# Fitting a minibinder to SecB, swap by swap

How does a small protein grip a surface that is both greasy and charged? This site on the preprotein translocase subunit SecB, from unclassified Ignavibacteria, mixes hydrophobic side chains with lysines, arginines and glutamates. A binder has to cover the former while accommodating the latter.

All structures here are computed, and the binding outcomes are read from those models rather than measured.

Target sequence: MQYKNYAVDKIMVESNTSDVQLADDYSDDLVIDFNVLKQENEKSFLIELFIDVNKSAKAFKSSRYRIFLKLLSVFDFSQDTSREEITKLLIPNGLAMAYSTSRGIIGELTANSINGKYILPSVNFVELIKNKSRKLKNKKKSH

Starting 78-residue minibinder: SEEEIIEEIMEEARKIMKGKIGFVDVWLRDKEGNERLIGVIFFYPDYAFLSLSVSLSNVTDYSFEEDKDELRVILNLN

Backbone model:
């Protein structure tokens, strides 16, 4: 598996300029979502990664930053890579690689910002993938 | 509804995959019979999920097809 390229589709960072004492980052409201697009040639995949930090006004009120990032990441496989191997590698490892890239982008952008450098926390990607699957299955509960 | 179609597709695909790790292509077929790839279903031992590039609001029904021993899902447009 090769991490061939990435691009920022959208990034927004808003610094909280309030005089109130701001809470620690680990209390931040972090929402991560993703989507996967496959090319018809079968060996190239695009992961869309969505990162939302403190999206609501309530969460942002006492937080250092409000952040949004949509990152596009391209992953290629050799032609002899099986569908089973692709499934084992792409989403668990591809999400981790794209998130690590996002941590670097956000860290660099906030490094000179008034509230200091923001480092994305560690994420359990196995659990994230499972929750995405249950989210699609849980549509029965929404009816 | 779109949500009911998705749930039926996922349930049927799980039965066919029998716990195997892999992915199944999702194709869209228009009224003229043209097919394009619009998504994928990834299967893990205990869970699976569907990723789509388009909305399914205009899908009327679906079918499963085997092509060279590979399973694929066909979604038909109205």
């Amino acid at each position: 598996m090769q991490y061939k390229n990435y691009a920022v589709d959208k990034i927004m960072v808003e610094s909280n300029t309030s005089d109130v004492q701001l809470a620690d980052d680990y209390s931040d409201d972090l929402v991560i979502d993703f989507n996967v697009l496959k090319q018809e040639n079968e060996k190239s995949f695009l992961i869309e990664l969505f990162i939302d930090v403190n999206k609501s006004a309530k969460a942002f009120k006492s937080s250092r930053y409000r952040i949004f990032l949509k990152l596009l990441s391209v992953f290629d496989f050799s032609q002899d890579t099986s569908r089973e191997e692709i499934t084992k590698l792409l989403i668990p490892n591809g999400l981790a690689m794209a998130y690590s890239t996002s941590r670097g982008i956000i860290g660099e952008l906030t490094a000179n910002s008034i509230n200091g450098k923001y480092i994305l926390p560690s994420v359990n990607f196995v659990e994230l993938i499972k929750n995405k699957s249950r989210k699609l299955k849980n549509k029965k509960k929404s009816h | 509804s779109e949500e009911e179609i998705i749930e039926e597709i996922m349930e049927e695909a799980r039965k066919i995959m029998k716990g195997k790790i892999g992915f199944v292509d999702v194709w869209l077929r228009d009224k003229e019979g043209n097919e394009r790839l619009i998504g994928v279903i990834f299967f893990y031992p205990d869970y699976a999920f569907l990723s789509l590039s388009v909305s399914l609001s205009n899908v009327t029904d679906y079918s499963f097809e085997e092509d060279k021993d590979e399973l694929r899902v066909i979604l038909n447009l109205n």

Each mutant is compared with the working design, the best so far.

## F23E

Binder Phe23 rests against target Lys38, Phe45, Arg83 and Ile86. What does F23E do to affinity?

Prediction: It lowers it.

Glutamate forms salt bridges with Lys38 and Arg83 but abandons Phe45 and Ile86. Charge pairing apparently cannot replace that hydrophobic cover.

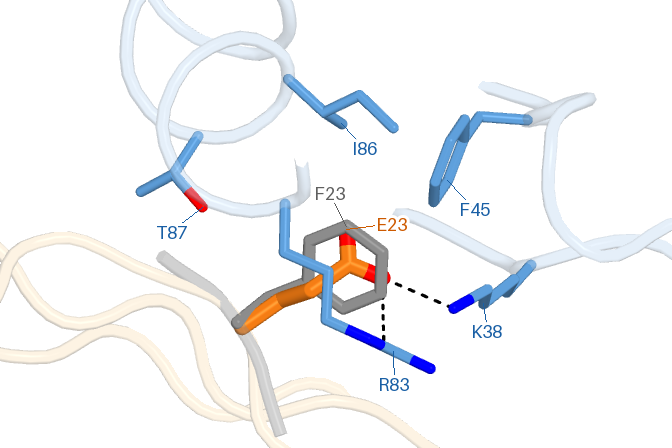
F23E beside target Lys38, Phe45, Arg83 and Ile86, with the old side chain gray, the new one orange and target residues blue. Throughout, dashed lines are the polar contacts of just the one model drawn; some don't hold up in repeat predictions, and the text doesn't count them.

## E3T + L37N

Binder Glu3 touches target Lys139, while binder Leu37 contacts target Lys38 and Glu40. Does E3T + L37N leave binding unchanged?

Prediction: No, binding goes down.

Thr3 finds no steady partner, and Asn37 only grazes Lys38, losing a backbone hydrogen bond to Glu40. Either swap could be responsible.

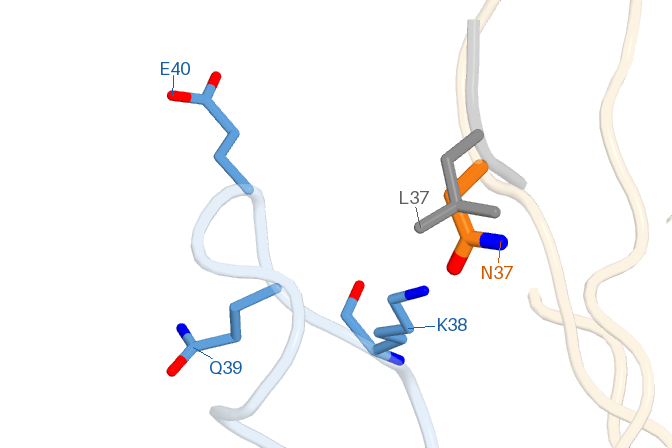
L37N near target Lys38, Gln39 and Glu40.

## F49Q

Binder Phe49 sits against target Phe34, Ile91, Ile129 and Ser133. Is binding better after F49Q?

Prediction: Not better, about the same.

Glutamine still reaches Phe34 and Ile91 and hydrogen-bonds to Ser133, perhaps offsetting the lost ring. The binder's helix also picks up target Arg134.

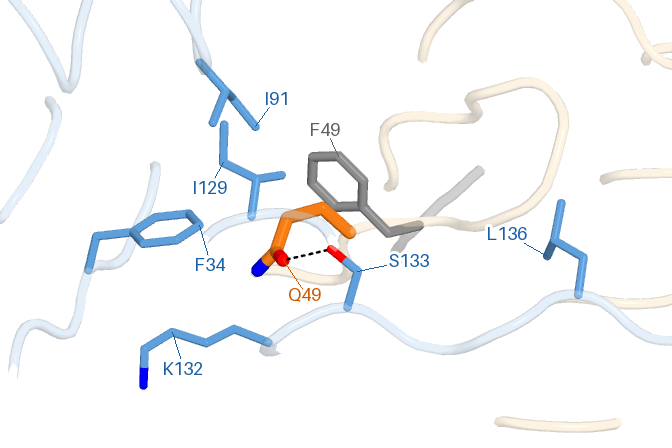
F49Q among target Phe34, Ile91, Ile129 and Ser133.

## D25L + L50A

Binder Asp25 forms salt bridges with target Lys38 and Arg83, close to the like-charged Glu42. Binder Leu50 brushes target Leu136. Does D25L + L50A weaken binding?

Prediction: No, it is essentially unchanged.

The pose shifts, Leu25 leans on Lys38, and Ala50 has no lasting contact. Relief from Glu42 and new helix contacts with target Arg134 may balance the lost bridges.

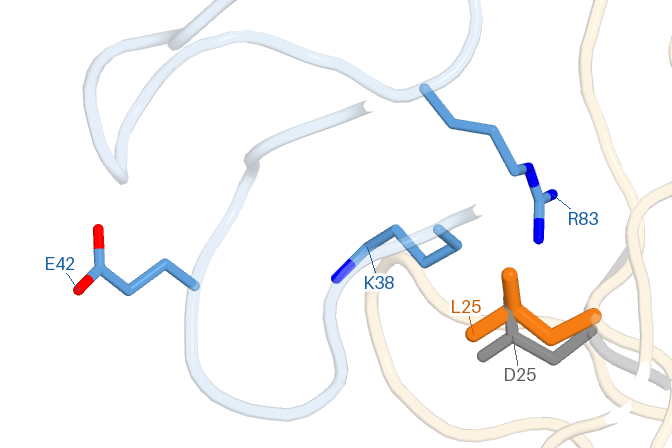
D25L beside target Lys38, Glu42 and Arg83.

## R14S

Binder Arg14, on the helix, lies near another positive charge, target Lys137. How does R14S fare against the working design?

Prediction: It fares better, and becomes the working design.

Serine only skims target Leu136 and Asn138. Binder Asp46 gains a backbone hydrogen bond with Leu136, and binder Glu3 a salt bridge with target Arg134. Removing repulsion is the likely benefit, since that bridge also appeared in mutants that did not improve.

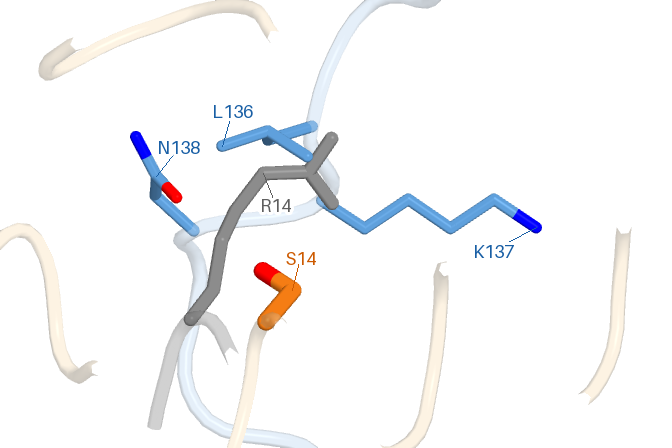
R14S near target Leu136, Lys137 and Asn138.

## D46K + F49A

Binder Asp46 hydrogen-bonds to target Leu136 and Asn138. Binder Phe49 now touches target Phe34, Val36, Ile91 and Lys132. What does D46K + F49A do to affinity?

Prediction: It lowers it.

Lys46 keeps only the backbone bond to Leu136, and Ala49 hardly reaches Ile91 and Ser133. Alanine may be too small where glutamine sufficed, but added positive charge near a lysine-rich loop could also hurt.

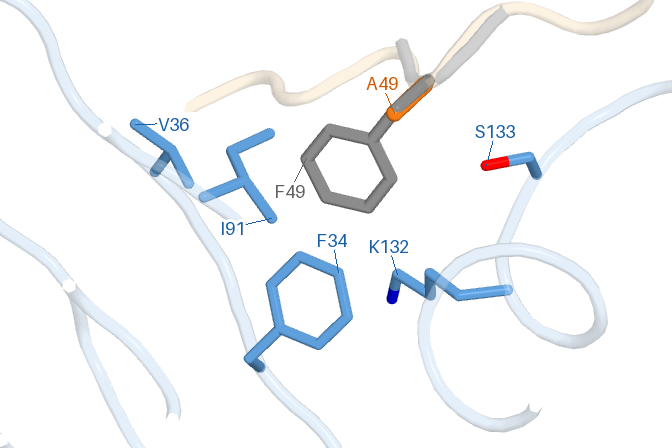
F49A among target Phe34, Val36, Ile91, Lys132 and Ser133.

## E11M + L37K

Binder Glu11 has no steady target contact, and binder Leu37 lies against target Lys38. Does E11M + L37K leave binding unchanged?

Prediction: No, binding goes down.

Met11 grazes target Lys137, while Lys37 puts a positive charge beside Lys38. Repulsion is plausible, though the swaps are not separated here.

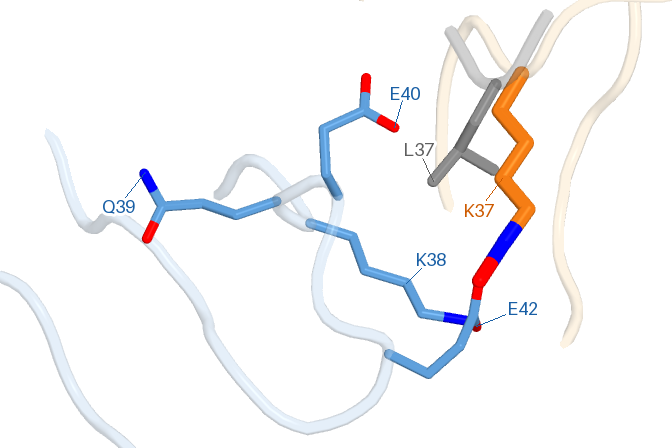
L37K near target Lys38, Glu40 and Glu42.

## E11K + F23Y

Binder Glu11 still lacks a partner, while binder Phe23 covers target Lys38, Phe45, Arg83 and Ile86. Is binding better after E11K + F23Y?

Prediction: No, it holds steady.

Lys11 has no partner either, and Tyr23 keeps all of phenylalanine's contacts. Unlike glutamate, tyrosine retains the ring this patch seems to favor.

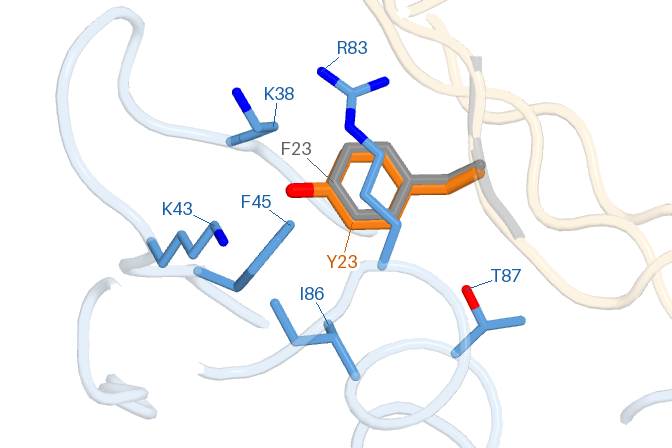
F23Y against target Lys38, Phe45, Arg83 and Ile86.

## S14Y + Y44E

Binder Ser14 skims target Leu136 and Asn138. Binder Tyr44 rests on target Thr87 and hydrogen-bonds to its backbone. Does S14Y + Y44E weaken binding?

Prediction: Yes, it is far weaker.

Tyr14 gains packing with Leu136, but Glu44 all but loses Thr87. Replacing a ring with a charge beside a partly hydrophobic helix surface looks costly, although bulk at position 14 may contribute.

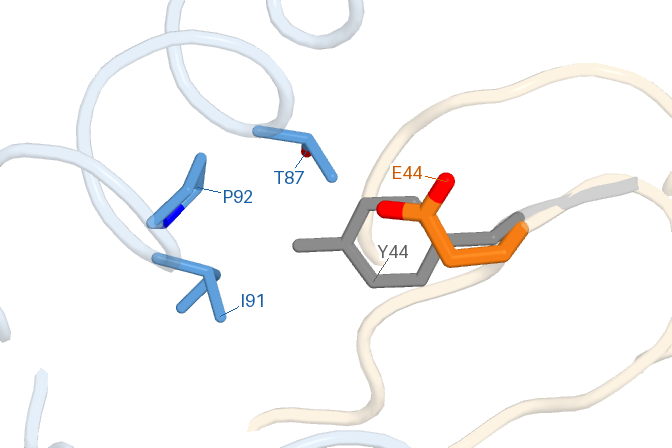
Y44E near target Thr87, Ile91 and Pro92.

## D25T

Binder Asp25 still bridges target Lys38 and Arg83, near Glu42. How does D25T compare with the working design?

Prediction: It fares about equally.

Threonine touches Lys38 without either salt bridge, while backbone hydrogen bonds to target Glu40 and Arg83 appear elsewhere. As with leucine, aspartate's charge seems dispensable.

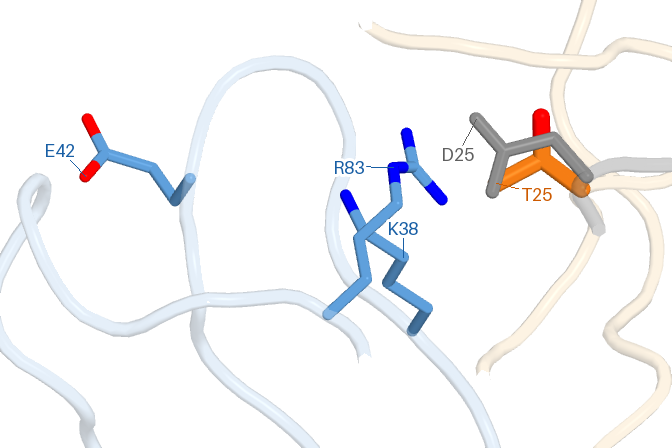
D25T beside target Lys38, Glu42 and Arg83.

## E70Q

Binder Glu70 lies against target Arg83 in a salt bridge. What does E70Q do to affinity?

Prediction: Nothing meaningful.

Glutamine stays against Arg83 and hydrogen-bonds to it, so a neutral polar partner appears sufficient.

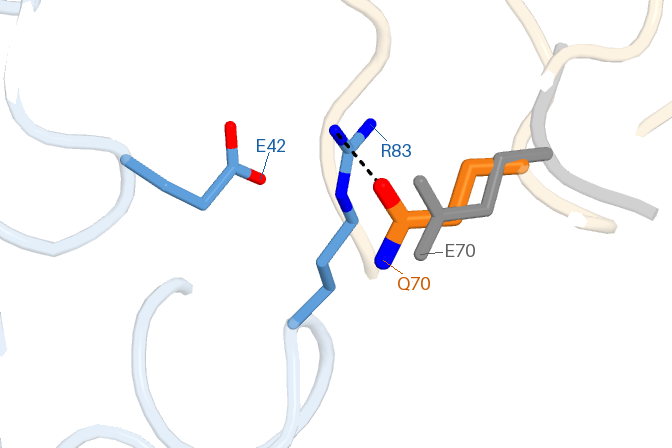
E70Q near target Glu42 and Arg83.

## D25E + L71V

Binder Asp25 pairs with target Lys38 and Arg83, and binder Leu71 makes only glancing contact with Arg83. Does D25E + L71V leave binding unchanged?

Prediction: No, binding goes up, and both swaps join the working design.

Glu25 keeps both bridges, adds packing with Arg83 and no longer sits close to target Glu42. Val71 makes a backbone hydrogen bond to Arg83, while binder Glu70 loses its bridge. Glutamate's longer reach may help, but neither swap can be credited alone.

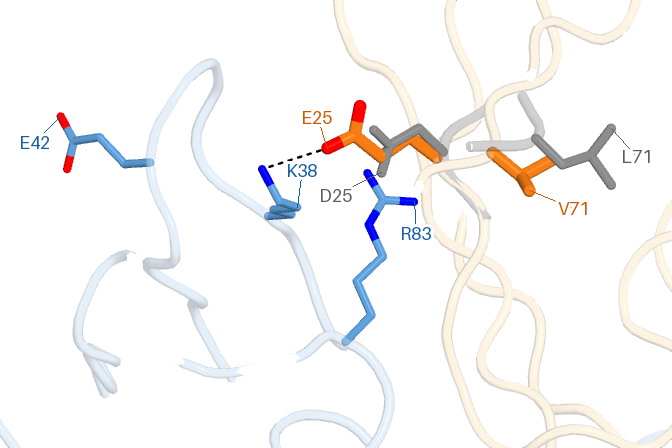
D25E + L71V around target Lys38, Glu42 and Arg83.

## V71I

Binder Val71 holds target Arg83 through a backbone hydrogen bond. Is binding better after V71I?

Prediction: Not better, roughly level.

Isoleucine keeps that bond. Both side chains branch at the beta carbon and suit strands, so the extra carbon probably matters little.

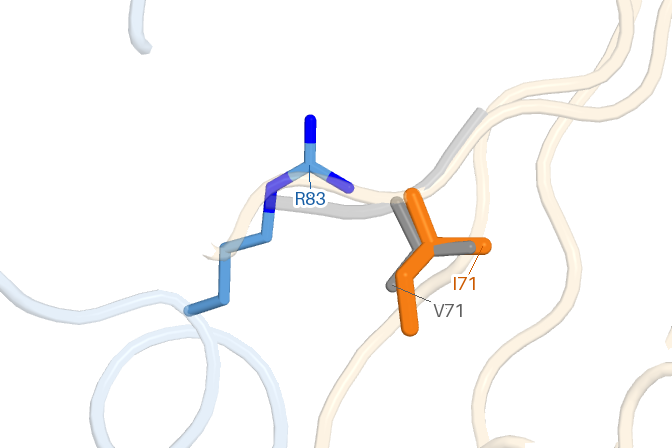
V71I beside target Arg83.

## P45L

Binder Pro45, in a loop, just brushes target Leu136. Does P45L weaken binding?

Prediction: No, it strengthens it, and this mutant becomes the working design.

Leu45 has no steady target contact. Elsewhere, binder Ile6 meets target Arg134 and binder Glu11 engages target Leu136 and Lys137, while two hydrogen bonds to target Thr87 disappear. Removing proline may let the loop resettle, but direct contacts do not explain the gain.

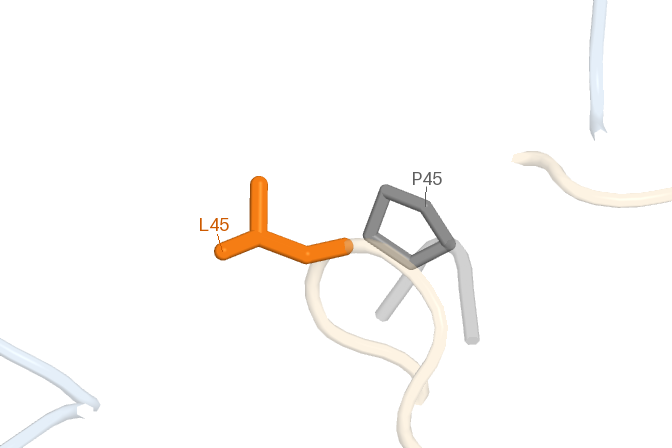
P45L with the old binder laid onto the new pose, and no target residue close enough to draw.

## F42Y

Binder Phe42 nestles among target Val36, Phe45, Thr87, Leu90 and Ile91. How does F42Y fare against the working design?

Prediction: About equally.

Tyrosine keeps only Val36 and Ile91 but hydrogen-bonds to Val36's backbone, possibly compensating for the reduced packing.

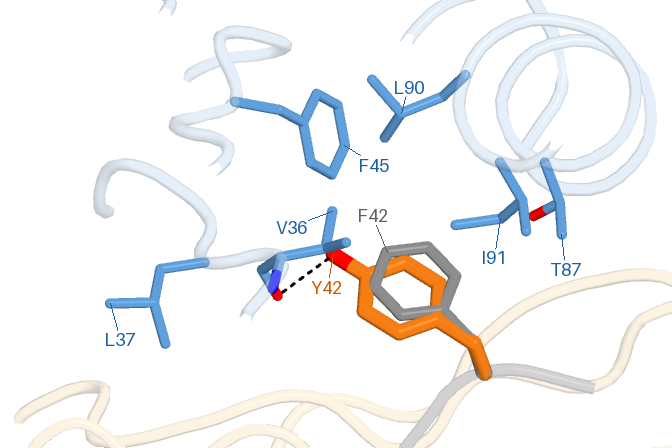
F42Y among target Val36, Phe45, Thr87, Leu90 and Ile91.

## E11M

Binder Glu11 now touches target Leu136 and Lys137 and hydrogen-bonds to the backbone of Lys137 and Asn138. What does E11M do to affinity?

Prediction: Affinity holds steady.

Methionine trades all this for contact with target Ser142, suggesting those bonds add little. It also points to L37K in the earlier pairing, though the background has since changed.

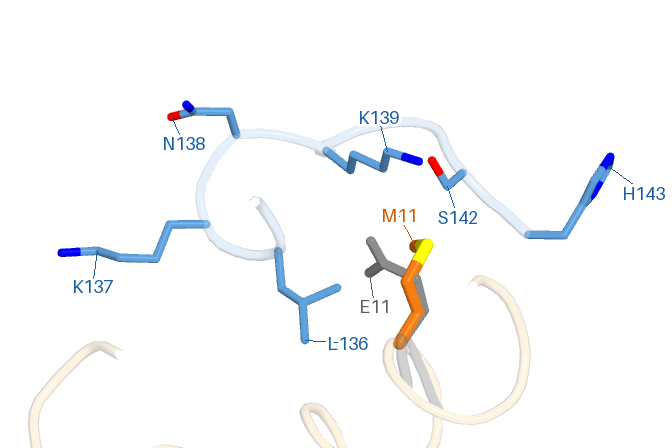
E11M near target Leu136, Lys137, Asn138 and Ser142.

## D46N + S51A

Binder Asp46 now has no steady partner. Binder Ser51 touches target Asn35 and Val36, hydrogen-bonding to the latter's backbone. Does D46N + S51A leave binding unchanged?

Prediction: Yes, essentially unchanged.

Asn46 remains unengaged, and Ala51 keeps only Asn35. Serine's hydrogen bond appears expendable.

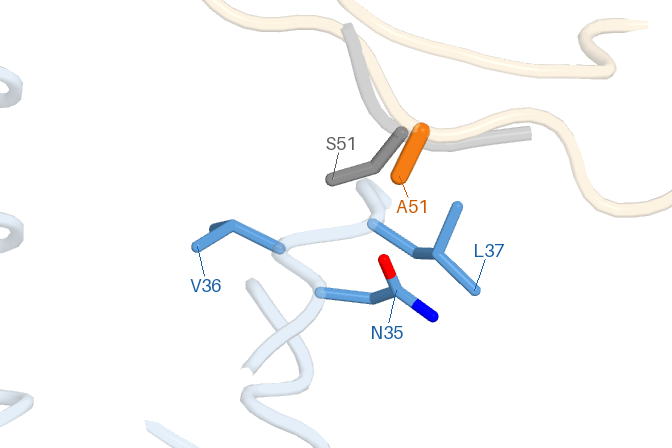
S51A beside target Asn35, Val36 and Leu37.

## What SecB asks of a binder

The best design carries R14S + D25E + P45L + L71V. It has a confidently modelled interface and is predicted to bind far better than the start.

Final sequence: SEEEIIEEIMEEASKIMKGKIGFVEVWLRDKEGNERLIGVIFFYLDYAFLSLSVSLSNVTDYSFEEDKDEVRVILNLN

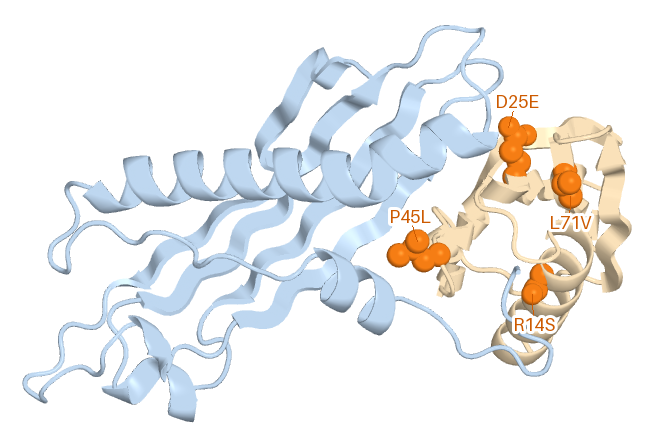
The final complex, with the target pale blue, the binder pale orange and side chains that differ from the start as orange spheres.

The predictions favor an aromatic center. Binder position 23 suits phenylalanine or tyrosine over target Phe45 and Ile86, and position 42 takes either ring beside target Val36 and Ile91. Tyrosine is worth keeping at 44, against target Thr87. Position 49 accepts phenylalanine or glutamine, both long enough to reach target Phe34.

Around target Lys38 and Arg83, the models favor binder Glu25 together with Val71 or Ile71, and retain Leu37. Individual salt bridges from positions 25 and 70 look optional. Near the target's lysine-rich loop, small, neutral serine beats arginine at binder position 14, and leucine beats proline at 45, probably indirectly.

The predictions argue against glutamate at binder position 23. On weaker evidence from paired swaps, they also discourage glutamate at 44, alanine at 49, asparagine at 37, and lysine at 37 or 46.